# Side-chain replacements in a minibinder against a bacterial FMN reductase-like protein

The target was a bacterial NADPH-dependent FMN reductase-like domain-containing protein.

Target sequence: MKHILAFAGSNSKDSINKQLAVYASRLIDDVTVTILDLNDFELPIYSKDLEAEQGIPANALSFLDHIKKCDGIILSLAENNGAYTAVFKNIFDWLSRAEQKTFLNKPMLLMAAAPGARGGASVLAMAMDRFPRHQAQIIADFSLPFFETNFSDGKITNKELDDALKNKINLFKNAI

Starting binder: GLTKRERDQKYAVILSRRFYIARRKGEAAAEVALQQMMDAAGLSPEDQAEARRLLDDPEGDNEQ

Every structure here was computed rather than measured, as was every verdict on whether binding rose, fell or held steady.

## R23→F

R23, in the binder's first helix, lay against the target's L124 and A125 and formed a salt bridge with its D141. Replacing it with phenylalanine was predicted to make the binder bind far worse.

F23 kept only the contact with A125. Binder R24 also lost its salt bridge to D141, and binder S16 let go of target S143 and P145. A rigid, neutral ring probably could not replace a side chain that supplied both packing and charge. The starting design remained the running best.

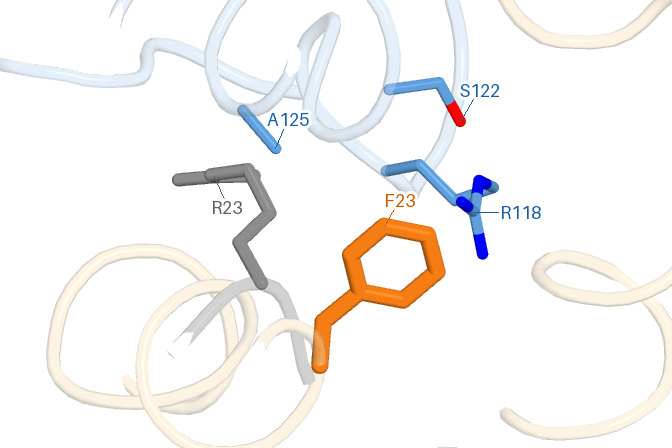
R23→F near target R118, S122 and A125, with the old binder laid onto the new pose, the old side chain gray, the new one orange and target residues blue. These views use one predicted model apiece and draw its polar contacts as dashes; the text goes by what most predictions agree on, which may be fewer bonds.

## A12→Y/D61→Y

Binder A12 rested on target P145, while D61, in the binder's tail, hydrogen-bonded to the target backbone at R118, G119 and G120. The predicted effect of two tyrosines on affinity was severely detrimental.

The variant could not be placed reliably on the target. Either ring may have been too bulky for its site, but their effects could not be separated.

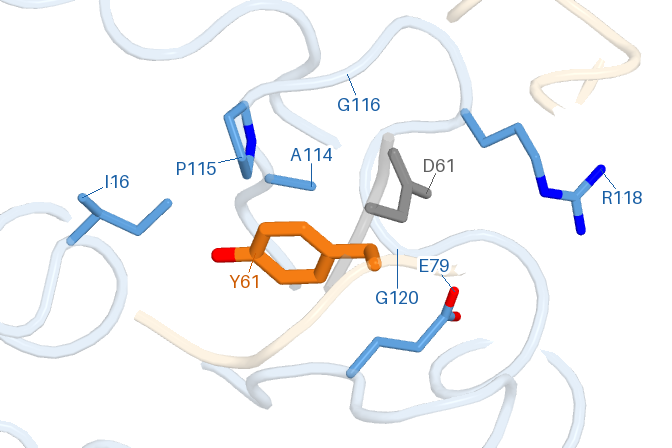
D61→Y among target E79, A114, G116, R118 and G120.

## R23→K/L55→Y

Binder R23 touched target L124, A125 and D141, and L55, in the binder's third helix, made a backbone hydrogen bond to target R118. The R23→K/L55→Y variant was predicted to engage the target less strongly than the running best did.

K23 kept the salt bridge but lost the packing, and Y55 leaned on R118 without the hydrogen bond. Binder S16 again lost its contacts. Charge alone may be insufficient at position 23, although the tyrosine could share the blame.

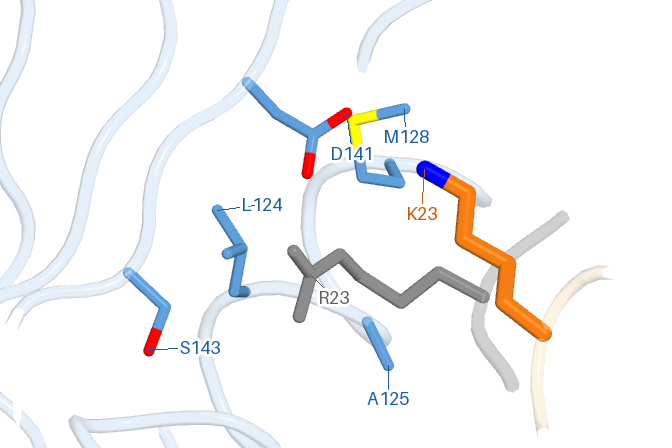
R23→K beside target L124, A125 and D141.

## Y20→E

Y20, in the binder's first helix, sat against target D141. With glutamate there, the binder was predicted to bind better.

E20 formed a salt bridge with target K168, which apparently outweighed the cost of bringing a negative charge near D141. Elsewhere, binder Q9 met target T149, and binder D61 gained a salt bridge with target R118. This variant became the running best.

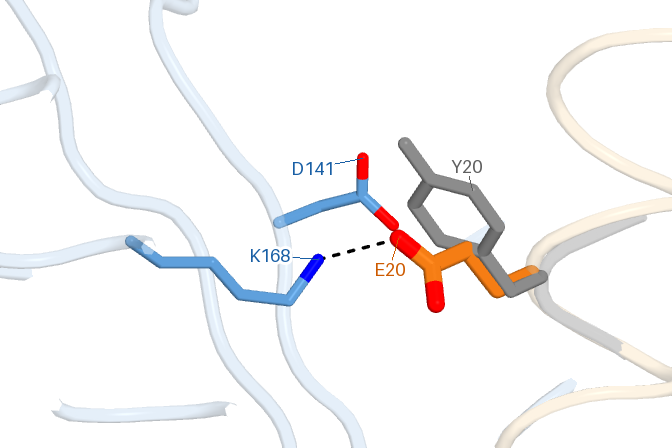
Y20→E with target D141 and K168.

## V13→F/R23→V

Binder V13 nestled against target E160 and L161, while binder R23 spanned target L124, A125 and D141. The computed effect of replacing both was a large drop in affinity.

F13 kept the same neighbors. V23 touched target A125 and M128 but could not form a salt bridge, and binder D61 lost hydrogen bonds to the target backbone. These missing polar contacts are a plausible cause, though the added bulk at position 13 may have contributed.

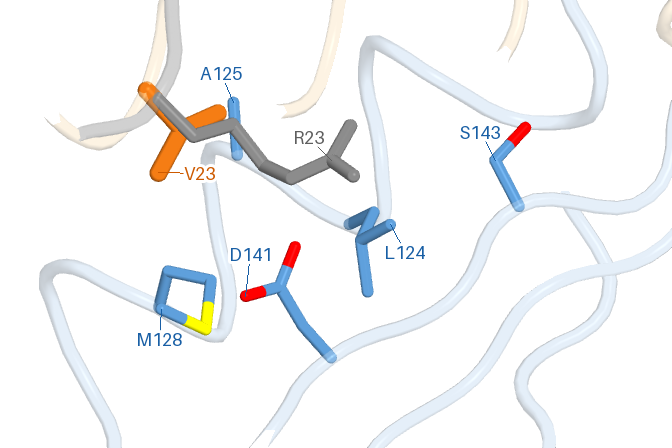
R23→V near target L124, A125, M128 and D141.

## L15→S/F19→R

In the first helix, binder L15 touched target A117, and binder F19 lay against target R118 and A121. The L15→S/F19→R variant was expected to engage the target about as strongly as the running best did.

S15 hydrogen-bonded to the backbone of A117. R19 contacted target A121, L124 and S143 and paired with D141, but binder R23 lost its packing against L124 and A125. Gains and losses seem to have cancelled, and the pair was not kept.

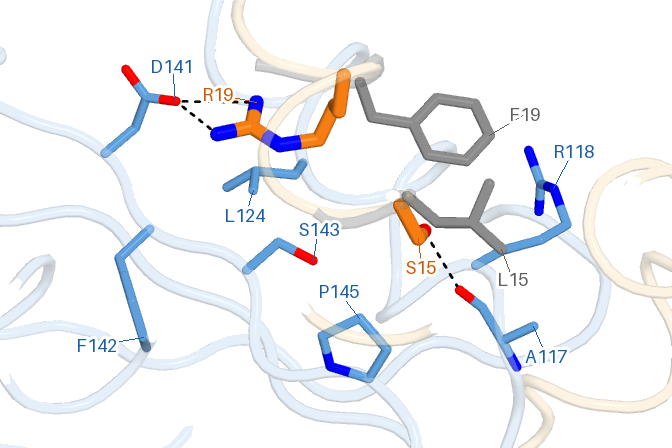
L15→S/F19→R with target A117, R118, L124, D141 and S143.

## L15→V

Binder L15, the neighbor of target A117, was next replaced alone. Valine made no appreciable difference to predicted binding.

V15 touched target R118 instead, while binder L54 lost contact with A117 and binder D61 lost its salt bridge. Position 15 appeared to tolerate a smaller side chain, but leucine stayed.

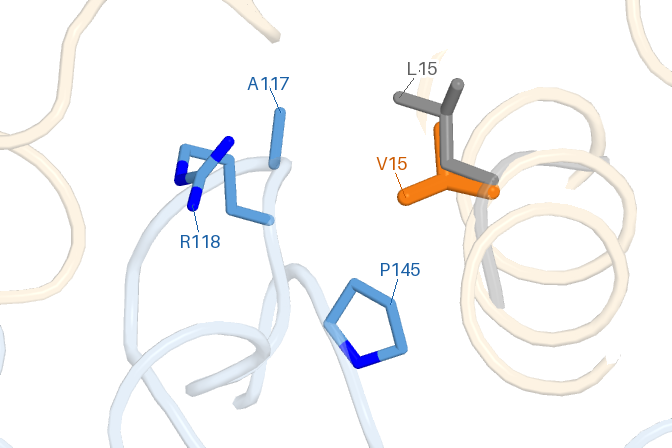
L15→V near target A117, R118 and P145.

## A12→F/L54→F

Binder A12 sat on target P145, and L54, in the binder's third helix, on target A117. Phenylalanine at both positions was predicted to be highly detrimental to affinity.

No trustworthy bound arrangement emerged. As with A12→Y, this suggested too little room for a ring beside P145, although neither aromatic replacement was tested alone.

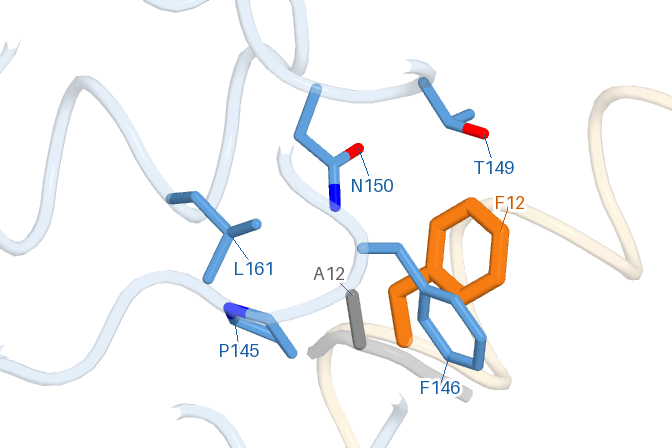
A12→F among target P145, F146, T149, N150 and L161.

## E20→L/R23→K

Binder E20 paired with target K168, and binder R23 with target D141 while also touching L124 and A125. In the prediction, the E20→L/R23→K variant engaged the target far less strongly than the running best did.

The binder shifted on the target. L20 settled against target E160 and L161, and K23 only grazed target S143. Neither made a salt bridge, suggesting that those charge pairs had helped hold the helix in place.

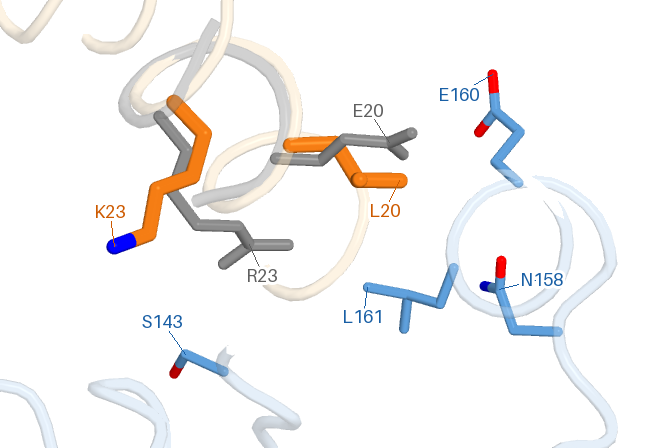
E20→L/R23→K near target S143, N158, E160 and L161, with the old binder laid onto the new pose.

## A12→Q

Binder A12, which rested on target P145, became glutamine. The binder was predicted to bind much as before.

Q12 reached target F146 and hydrogen-bonded to target N150, while binder Q9, V13 and L15 gave up contacts. A flexible side chain can probably find room here more easily than a ring, but with no net gain, alanine was retained.

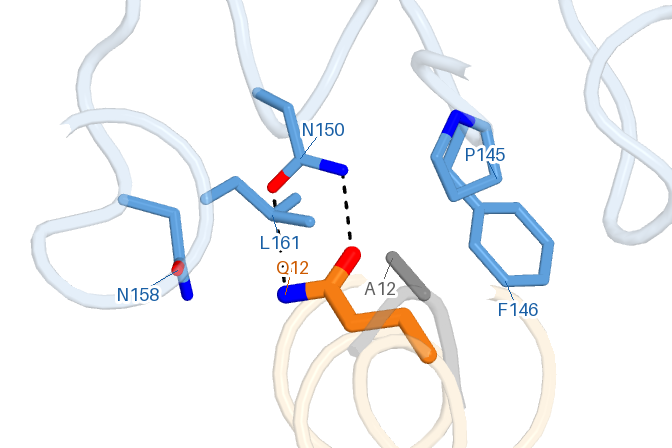
A12→Q with target P145, F146 and N150.

## R23→M

Binder R23, with its packing against target L124 and A125 and its salt bridge to D141, became methionine. The expected effect on affinity was detrimental.

M23 preserved the packing and extended it to target M128, so the salt bridge was the only contact lost. That made this the cleanest evidence that the positive charge mattered: extra hydrophobic contact apparently could not make up for it.

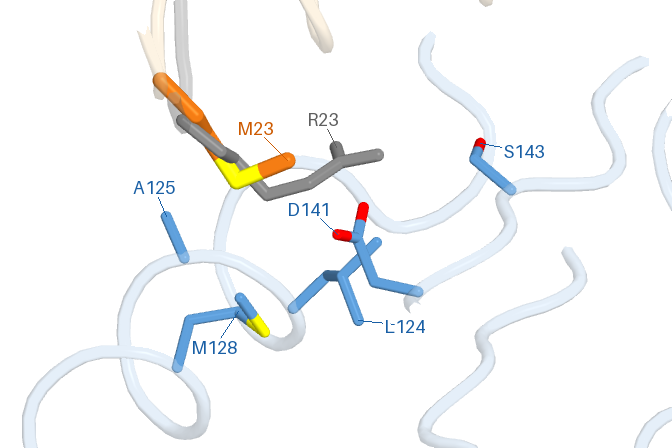
R23→M beside target L124, A125, M128 and D141.

## R23→K/E63→D

Binder R23 contacted target L124, A125 and D141. E63, in the binder's tail, hydrogen-bonded to target S10, touched A78 and made backbone hydrogen bonds to E79 and N80. The R23→K/E63→D variant was predicted to hold the target far less strongly than the running best did.

D63 kept those contacts and added a hydrogen bond to target S12. K23 retained only the salt bridge, and binder S16 lost its hold on target S143 and P145. The lost contacts pointed toward the lysine, without clearing the aspartate.

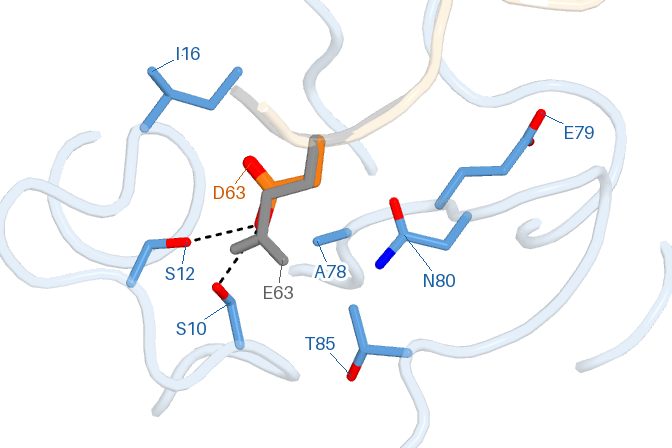
E63→D among target S10, S12, A78, E79 and N80.

## D8→Q/R24→H

Toward opposite ends of the first helix, binder D8 touched target F146 and T149, and binder R24 paired with target D141 while lying near the target's positively charged K168. Together, the replacements were predicted to make the binder bind better.

Q8 kept its neighbors and added a hydrogen bond to T149. H24 hydrogen-bonded to D141 and, being mostly neutral, probably eased the repulsion from K168. Either change could account for the gain, and both joined E20 in the new running best.

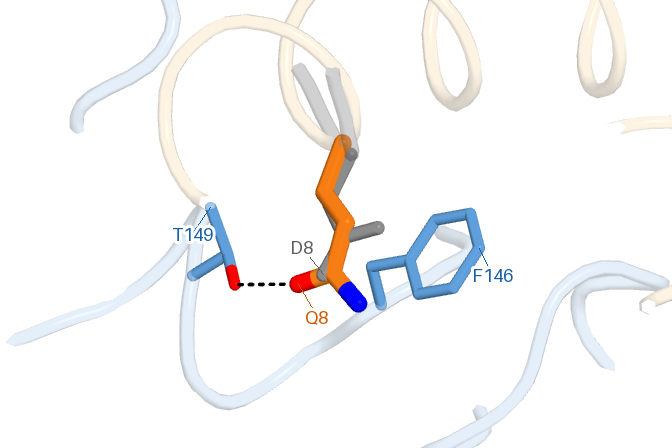
D8→Q with target F146 and T149.

## Q8→E/E59→S

Binder Q8 lay against target F146 and hydrogen-bonded to T149, whereas E59, in the binder's tail, had no consistent partner on the target. The computed effect of Q8→E/E59→S on affinity was beneficial.

E8 made the same contacts as glutamine, and S59 merely brushed target G116 and A117, so the direct contacts explained little. The benefit may have been indirect, since binder L55 regained its backbone hydrogen bond to target R118 and binder D61 formed a salt bridge with the same residue. Both replacements were carried forward.

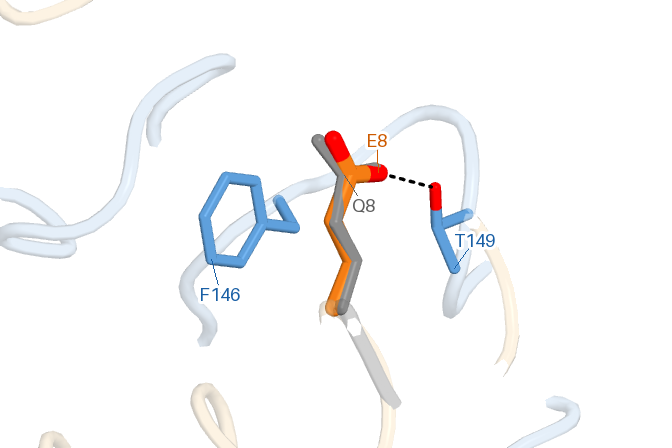
Q8→E beside target F146 and T149.

## F19→V

The ring of binder F19 lay against target R118 and A121. The F19→V variant was modelled as engaging the target less strongly than the running best did.

V19 touched target A121 and S143 but no longer R118. One helical turn away, binder R23 lost its contact with L124 and its salt bridge to D141. A large residue at position 19 may both fill space and support that charge pair, which would also fit the earlier tolerance of arginine.

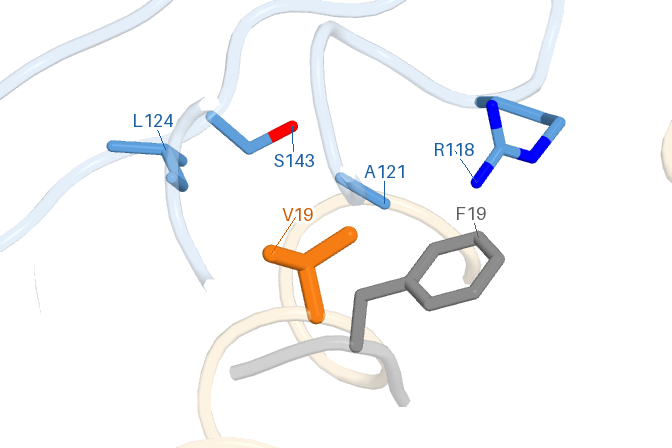
F19→V near target R118, A121, L124 and S143.

## L54→I/E63→D

Binder L54 touched target A117, and binder E63 contacted target S10, A78, E79 and N80. This conservative pair of replacements was predicted to make the binder bind worse.

I54 added a contact with target F146, and D63 again added a hydrogen bond to target S12, so the contacts did not explain the decline. Both variants carrying D63 fared poorly, but neither isolated it.

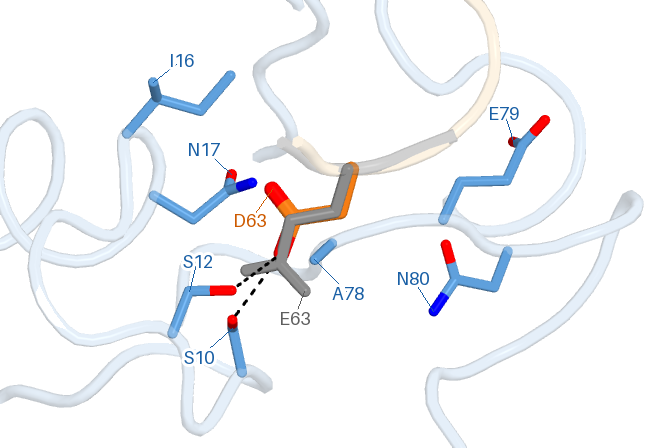
E63→D with target S10, S12, N17, A78, E79 and N80.

## Q9→E/N62→D

Binder Q9 made a backbone hydrogen bond to target N158. Binder N62 touched target N80 and hydrogen-bonded to both the backbone and side chain of target N81. Essentially no effect on affinity was expected from replacing the two.

E9 kept its backbone bond, and D62 lost only the bond to the N81 side chain, suggesting that neither amide was essential. The running best was unchanged.

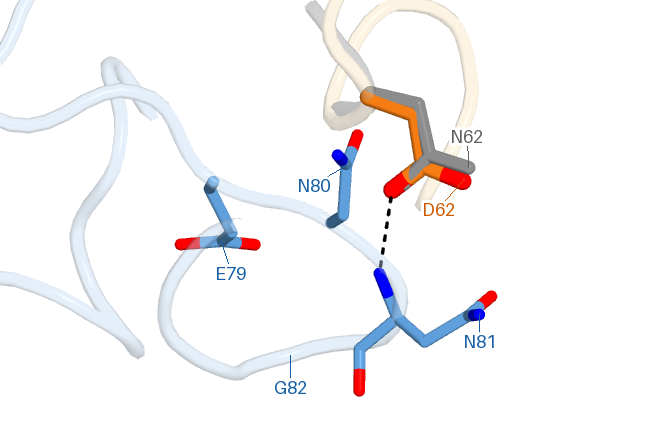
N62→D beside target E79, N80, N81 and G82.

## The final design: D8→E/Y20→E/R24→H/E59→S

The best design overall: GLTKREREQKYAVILSRRFEIARHKGEAAAEVALQQMMDAAGLSPEDQAEARRLLDDPSGDNEQ

With these four replacements, it was predicted to bind far better than the starting design, and its interface was modelled with confidence.

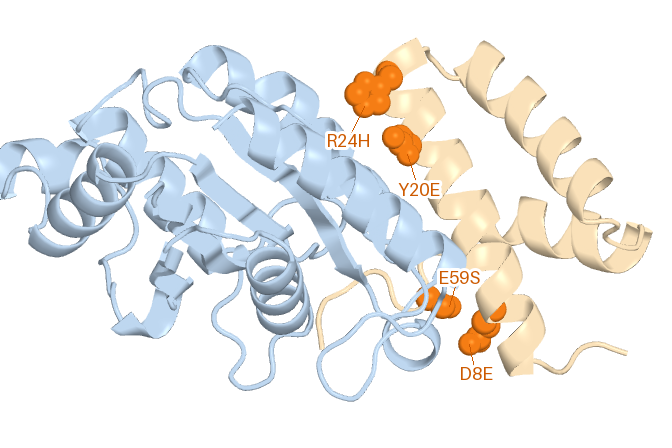
The final complex, with the target pale blue, the binder pale orange and the side chains that differ from the start as orange spheres.

## What this target wants from a binder

The predictions favored a first helix that combined packing with well-placed charge. Position 23 did best as arginine, which lay along target L124 and A125 while pairing with D141. Nearby, glutamate at 20 reached target K168, and histidine at 24 kept hold of D141 without a full positive charge. Glutamate or glutamine at 8 suited target F146 and T149, although the gains involving binder positions 8, 24 and 59 came only from paired replacements.

The favored designs also kept a large side chain at 19, serine at 16 against target S143 and P145, and a small alanine at 12, where glutamine was tolerated. Binder positions 9, 15 and 62 were forgiving of the replacements tried. The binder's tail, from G60 to E63, held the target's loops largely through hydrogen bonds involving backbone atoms, with D61 pairing with target R118.

The predictions argued most clearly against replacing R23 or shrinking F19 to valine. On the weaker evidence of paired replacements, they also discouraged aromatic rings at 12, 54 or 61, leucine at 20 and aspartate at 63. Extra contacts alone did not guarantee better predicted binding, especially when an existing salt bridge was lost along the way.